Side-chain swaps in an antibody against CopZ

The target was the bacterial copper chaperone CopZ: MKKIYHIEGMSCDHCVARVEKAMSEVPGVKKAKVNLKKANAKVKYDEQLVTDDDIIAKVTEAGYTATVD

The starting antibody Fv had heavy (HC) and light (LC) chains, each numbered sequentially: VH: QVQLVQSGAEVKKPGSSVKVSCKASGGTFSNLEIGWVRQAPGQGLEWVGSVLPRADLTNYARKFQGRVTITADKSSNIAYMELTSLRFEDTAVYYCARIADLPPPSGSDKEAFAMDVWGQGTTVTVSS VL: QSALTQPPSASGSPGQSVTISCTGTYNDDGRLGSVSWYQQHAGKVPKLMIFEDSNRPSGVPDRFSGSKSGNTASLTVSGLQAEDEADYYCSSFALSETGYVFGGGTKLTVL

Modelled complex:
Amino acid sequence: MKKIYHIEGMSCDHCVARVEKAMSEVPGVKKAKVNLKKANAKVKYDEQLVTDDDIIAKVTEAGYTATVD
Amino acid sequence: QVQLVQSGAEVKKPGSSVKVSCKASGGTFSNLEIGWVRQAPGQGLEWVGSVLPRADLTNYARKFQGRVTITADKSSNIAYMELTSLRFEDTAVYYCARIADLPPPSGSDKEAFAMDVWGQGTTVTVSS
Amino acid sequence: QSALTQPPSASGSPGQSVTISCTGTYNDDGRLGSVSWYQQHAGKVPKLMIFEDSNRPSGVPDRFSGSKSGNTASLTVSGLQAEDEADYYCSSFALSETGYVFGGGTKLTVL
């Protein structure tokens, strides 16, 4: 499954790295790519292993806010 | 104010491992990102990796992937850097540093990360 | 692939200005990101002097200034004093490396 999340609070490449790493560490996430200018992330994941809430929670732990686009 | 205090000097043999500690005080540890930087004798600064304890996020420089593990113990406010399969060229001072979001003078919400607080350094000597 | 390049040395007499360059590219658009500068006296720990290209942390004298134009960042030390003799390192976050990169360092000598 592929989904786009809006990400609040990113302003630099360090921020991008935190969000990409956070999303990628959720079990069942296969790929995460953040676009700083668009303030979003494209995430490929197995919907039987992971939920939106799992991804959103991990991004919150990294210091940012994620919502489903 | 945040202070970082590191473990004492280590002398190690080639092929062994070292684990350096970095204890943080004066802040909310889970929100601190701790970076590790080393400096071989007479050489420049070299990035090793980092940990953000709240999210348990780690990043490792490519040179050290496979040999370095960076961890954090939130109950004790200690970050650790472990380097395995030690070589003579791993002889260096290893620093921990806080990677902090520093406010710019303009009052912007823009994030500006830098290493603003440094530990005293831990000398690791790899010698036969 | 990008590295941060600094001159290995720089020098000036007391009261003069010295500028240290740092050149490289580390983001997806081929541009140098935010640059920090660190001062290290012999045998001492590094100290943050400049962050986000031009900002001084509290306690850093205003004779230290930073700028960036294109892919080159610059640290300028004006009114050079004997205690400015140290090694200076630039650093930037490199997304392709998922971490920080340091320049090779510049040894500043006060004549």

Every structure and outcome described here was predicted by a model rather than measured by experiment.

The first mutant combined HC Leu52Ile and HC Arg54Tyr in CDR-H2. Leu52 had rested against CopZ Arg18, while Arg54 had touched CopZ Glu61 and hydrogen-bonded to its backbone. The predicted outcome for target engagement was a loss, so the starting design remained the template for further swaps. Both new residues kept the packing, but the hydrogen bond disappeared. Neither swap could be blamed separately.

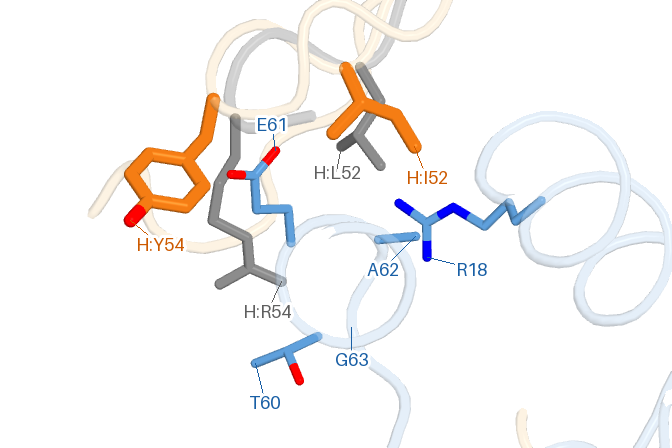
HC Arg54Tyr and Leu52Ile near CopZ Arg18 and Glu61, with old side chains gray, new ones orange and target residues blue. Here and below, any dashes link polar atoms that lie close in one sampled model; only those that persist from model to model count as bonds in the text.

HC Leu52Phe enlarged the residue against CopZ Arg18, while LC Gly33Asp replaced a CDR-L1 glycine that had no lasting contact. Applied to the template, the pair favored modelled binding and was carried forward. Phe52 reached CopZ Ala62 as well as Arg18. Asp33 packed against CopZ Asp13 and hydrogen-bonded to its backbone. Together, these additions probably outweighed repulsion between the aspartates.

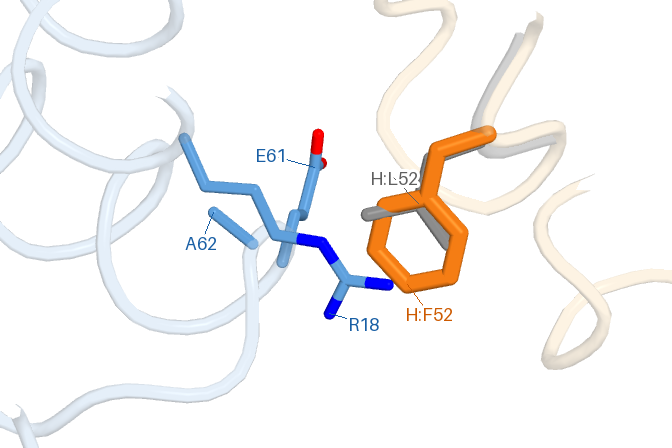
HC Leu52Phe beside CopZ Arg18, Glu61 and Ala62.

The next mutant carried HC Ala55Gly and Asp56Leu with LC Asp28Glu and Asp33Glu. Ala55 had touched CopZ Glu61 and bonded through its backbone to Lys58. Asp56 had grazed CopZ Glu25, Asp33 had engaged CopZ Asp13, and Asp28 had lacked a partner. These swaps lowered predicted affinity and were dropped. Glu33 preserved the aspartate's contacts, but Gly55 lost the Glu61 packing, and HC Glu111 left CopZ Tyr64. A flexible glycine may have loosened the heavy-chain fit.

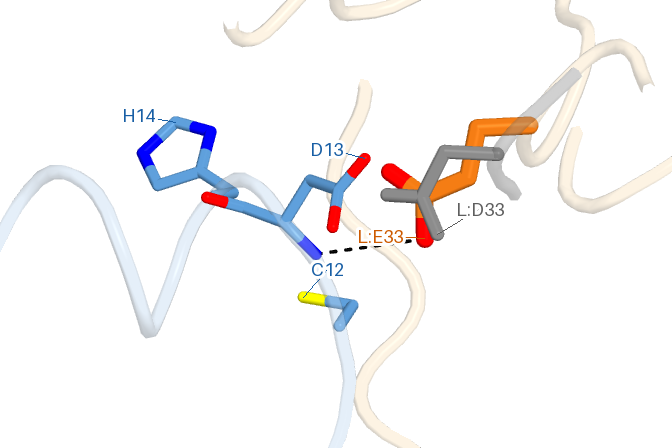
LC Asp33Glu beside CopZ Cys12, Asp13 and His14.

HC Glu111His was paired with LC Thr98Gly. Glu111, in CDR-H3, had touched CopZ Cys15 and hydrogen-bonded to Ser11 and Tyr64; Thr98 had no stable contact. The computed outcome was improved engagement, and this mutant became the template. His111 kept the Ser11 bond, lay against Tyr64 and bonded to the backbones of CopZ Gly9 and Gly63. Its polar ring plausibly suited these loops, although Gly98 could have helped indirectly.

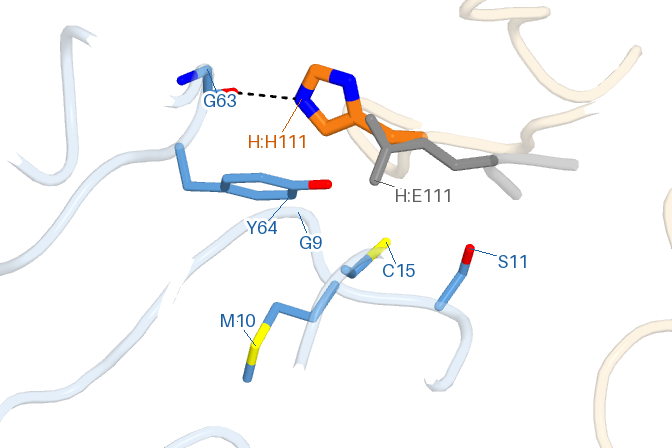
HC Glu111His among CopZ Gly9, Ser11, Gly63 and Tyr64.

HC Phe52Ile, Leu57Ile and His111Ala then joined LC Asp33Gly. Leu57 had covered CopZ Arg18, Lys21 and Ala22, while the others' target partners included Ala62, Gly9, Tyr64 and Asp13. On the template, this set strongly disfavored predicted binding and was discarded. Ile52 lost Ala62, and Ile57 traded Arg18 for it. Ala111 kept only its backbone bond to CopZ Ser11, and Gly33 lost contact. Shrinking several interface side chains together probably cost too much packing.

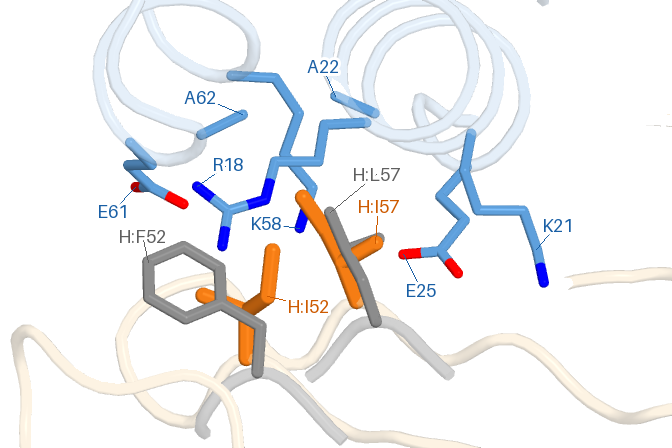
HC Leu57Ile and Phe52Ile near CopZ Arg18, Lys21, Ala22 and Ala62.

HC Pro104Asp and LC Asp29Tyr altered loop residues with no persistent target contact. They left predicted affinity about unchanged, and the template stood. Neither replacement engaged CopZ, which probably explained the tolerance.

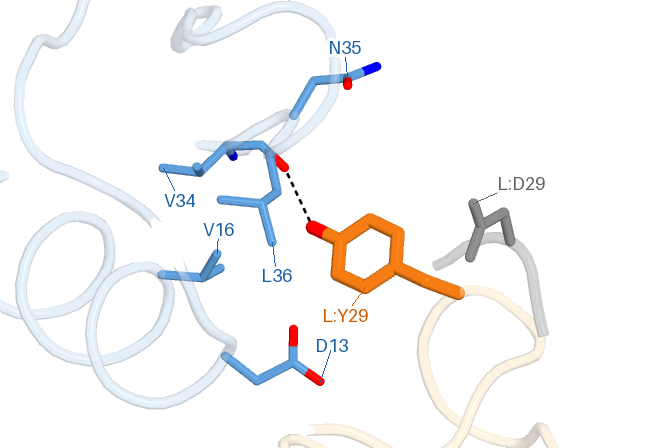
LC Asp29Tyr with CopZ Asp13, Val16 and Asn35.

HC Phe52Gln and His111Leu replaced the rings lying against CopZ Arg18 and Tyr64, respectively. The modelled result was weaker engagement, so neither was kept. Gln52 retained the packing and added a bond to the backbone of CopZ Ala62, but Leu111 no longer held the target. Losing that grip on the loops was the likelier cause.

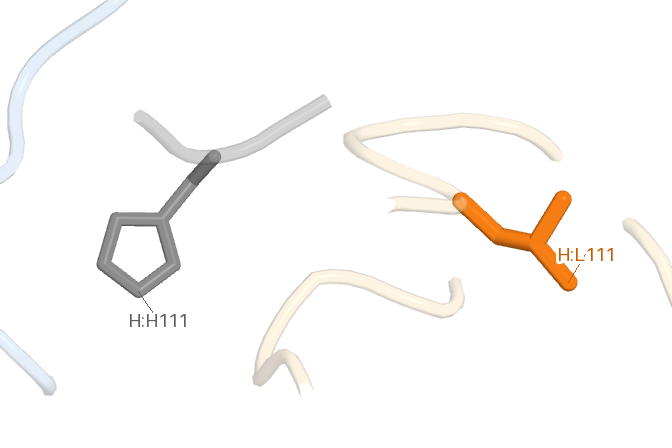
HC His111Leu, with the old binder overlaid on the new pose and no target residue near enough to draw.

Another mutant combined HC Arg54Lys with LC Leu95His. Arg54 had bonded to the CopZ Glu61 backbone, and Leu95, in CDR-L3, had covered CopZ Asp13, Val16 and Ala17. Applied to the template, the swaps disfavored computed binding and were set aside. Lys54 only brushed Glu61. His95 gained a hydrogen bond to CopZ Glu20 but left Asp13 and Val16, suggesting that a polar bond was a poor substitute for leucine's fit against this helix.

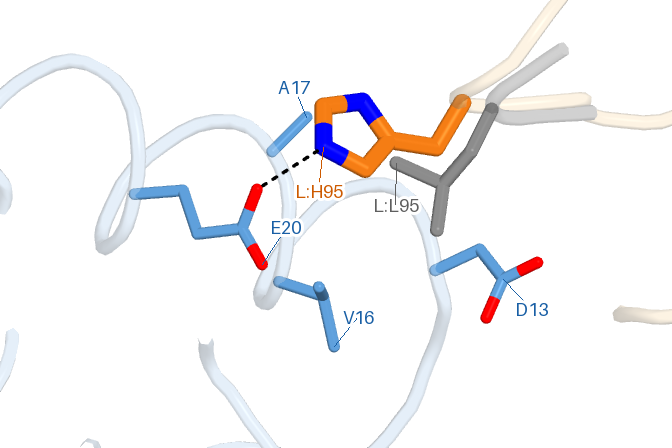
LC Leu95His beside CopZ Asp13, Val16, Ala17 and Glu20.

HC Pro53Ile and Arg54Pro came with LC Asp28Glu and Asp29Tyr. Only Arg54 had consistently touched CopZ, at Glu61. The combination raised predicted affinity and became the template. Pro54 hardly reached Glu61, and the other new residues made no firm contact. However, HC Thr58 gained a hydrogen bond to CopZ Lys21, HC Leu57 shifted from CopZ Arg18 to Ala62, and HC His111 met CopZ Cys15. Moving the proline may have reshaped CDR-H2 to seat its neighbors better, though no swap was isolated.

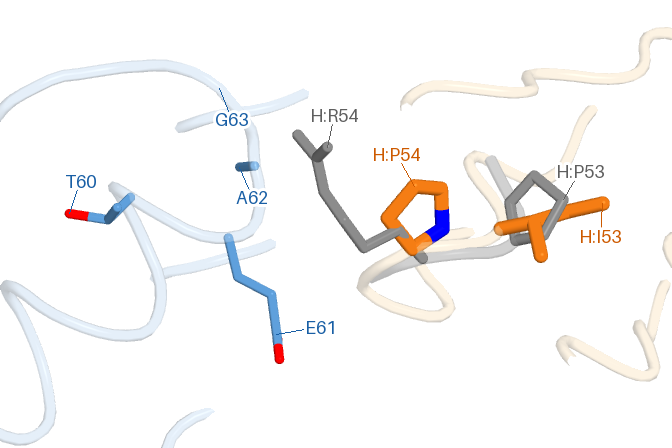
HC Arg54Pro and Pro53Ile near CopZ Glu61 and Ala62.

HC Thr58Arg and Phe113Ile were combined with LC Leu95Pro and Tyr100Trp. Thr58 had bonded to CopZ Lys21 and Tyr100 to CopZ His14. Phe113 had spanned CopZ Cys12, His14 and Arg18, with Leu95 against the same helix. The predicted outcome was a large loss of engagement, and the mutant was rejected. The side-chain hydrogen bonds vanished, Ile113 reached only His14, and Pro95 disengaged. The fit around His14 had probably come apart on several sides.

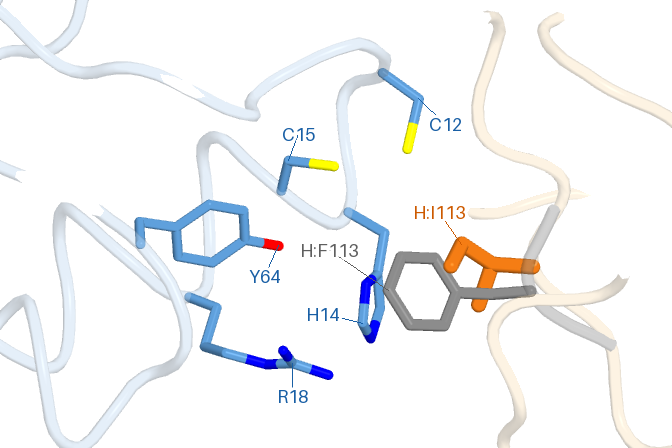
HC Phe113Ile beside CopZ Cys12, His14 and Arg18.

HC Phe52Leu and LC Leu95Phe changed the residues lying, respectively, on CopZ Arg18 and Ala62 and on Asp13, Val16 and Ala17. In the template, they sharply disfavored modelled binding and were not retained. Leu52 kept its partners, Phe95 lost Asp13, and HC Thr58 lost its side-chain bond to CopZ Lys21. These modest changes did not fully explain so large a drop.

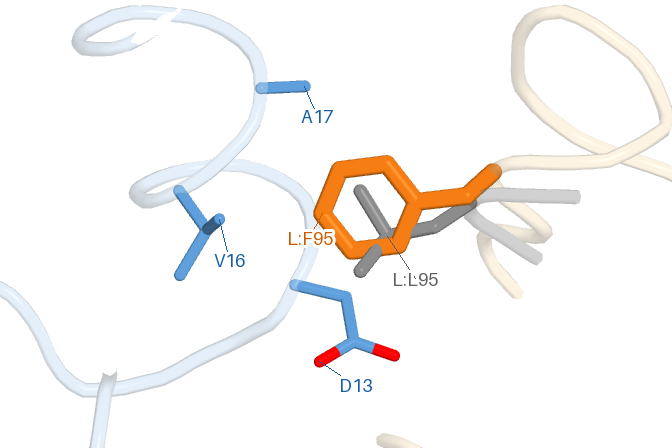
LC Leu95Phe beside CopZ Asp13, Val16 and Ala17.

HC Ile99Met accompanied LC Asp33Asn. Ile99 had skimmed CopZ His14, and Asp33 had held the CopZ Asp13 backbone. The pair lowered expected affinity and was dropped. Met99 settled against His14, and Asn33 bonded to Asp13 without charge repulsion. However, the packing and backbone bond at Asp13 disappeared, as did the bond from HC Ala55 to CopZ Lys58, perhaps outweighing those gains.

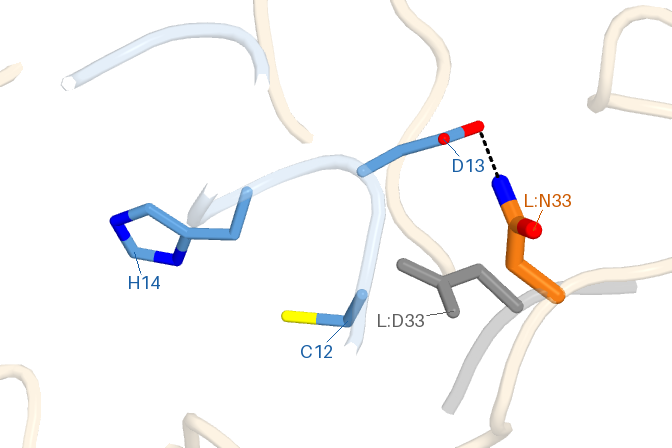
LC Asp33Asn beside CopZ Cys12, Asp13 and His14.

A heavy-chain mutant carried HC Pro54Leu, Leu57Thr, Lys110Ser and His111Pro. On CopZ, the proline had grazed Glu61; the leucine had covered Lys21, Ala22 and Ala62; the lysine had touched Ser11; and the histidine had engaged Gly9, Ser11, Cys15 and Tyr64. The computed outcome was a steep loss, leaving the template unchanged. Leu54 packed against Glu61, but Thr57 traded Ala62 for Glu25, Ser110 scarcely reached Ser11, and Pro111 lost Gly9 and Tyr64. Proline, unable to donate hydrogen bonds, probably suited these target loops poorly.

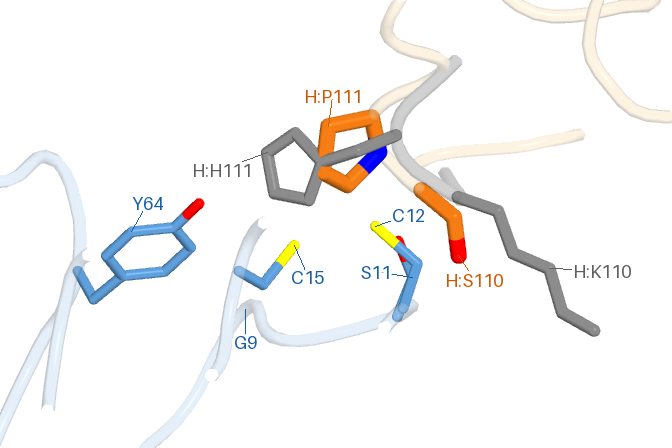
HC His111Pro and Lys110Ser near CopZ Gly9, Ser11, Cys15 and Tyr64.

HC Pro54Tyr replaced the residue skirting CopZ Glu61, and LC Phe93Tyr altered a ring resting on CopZ Asp13, His14 and Ala17. Applied to the template, they disfavored predicted binding and were left out. Tyr93 kept those partners and Tyr54 packed against Glu61, but HC Thr58 lost its side-chain bond to CopZ Lys21. Either an altered loop shape or a poorly accommodated hydroxyl could have been responsible.

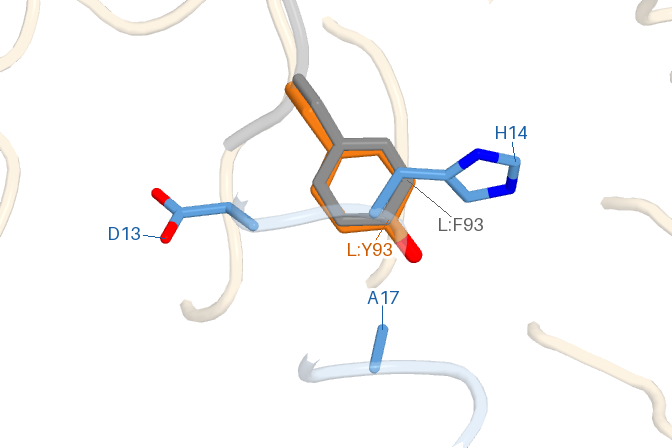
LC Phe93Tyr beside CopZ Asp13, His14 and Ala17.

HC Phe52Glu and LC Phe93His put polar groups in place of the rings on CopZ Arg18 and His14, respectively. They greatly lowered predicted affinity and were discarded. The complex could not be modelled reliably, so contacts offered no explanation.

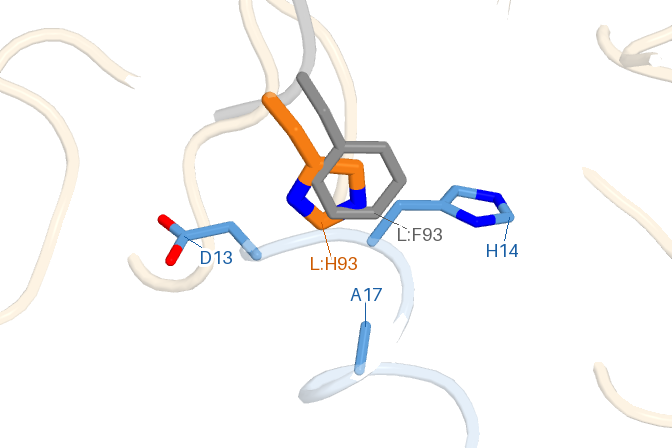
LC Phe93His with CopZ Asp13, His14 and Ala17.

The best design, predicted to bind far better than the start, carried HC Leu52Phe, Pro53Ile, Arg54Pro and Glu111His with LC Asp28Glu, Asp29Tyr, Gly33Asp and Thr98Gly: VH: QVQLVQSGAEVKKPGSSVKVSCKASGGTFSNLEIGWVRQAPGQGLEWVGSVFIPADLTNYARKFQGRVTITADKSSNIAYMELTSLRFEDTAVYYCARIADLPPPSGSDKHAFAMDVWGQGTTVTVSS VL: QSALTQPPSASGSPGQSVTISCTGTYNEYGRLDSVSWYQQHAGKVPKLMIFEDSNRPSGVPDRFSGSKSGNTASLTVSGLQAEDEADYYCSSFALSEGGYVFGGGTKLTVL

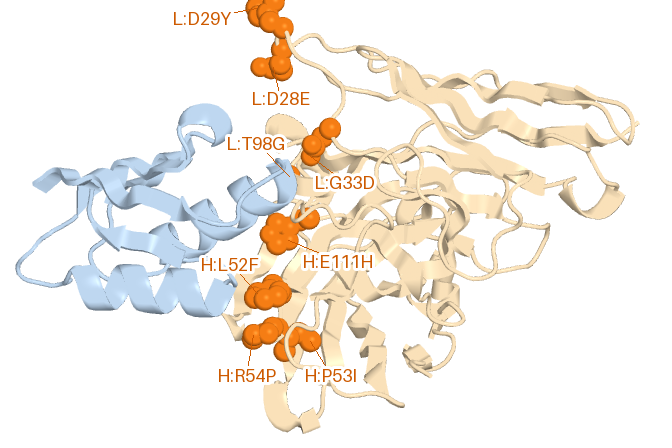
The final complex, with CopZ pale blue, the antibody pale orange and side chains that differ from the start as orange spheres.

The predictions favored covering the CopZ helix around His14 and Arg18 with nonpolar side chains: phenylalanine at HC 52, HC 113 and LC 93, and leucine at HC 57 and LC 95. Polar contacts completed the fit, with LC Tyr100 bonding to CopZ His14, the never-varied HC Glu33 pairing with CopZ His14 and Arg18, and LC Asp33 holding the CopZ Asp13 backbone. The models also preferred histidine at HC 111 against CopZ Gly9 and Tyr64, and a CDR-H2 containing Pro54 that presented HC Ala55 and Thr58 to CopZ Lys58 and Lys21.

They disfavored mutants that removed these rings, put a ring at LC 95, or exchanged close packing for a new hydrogen bond. Because swaps always came in groups, each positional preference remained an inference.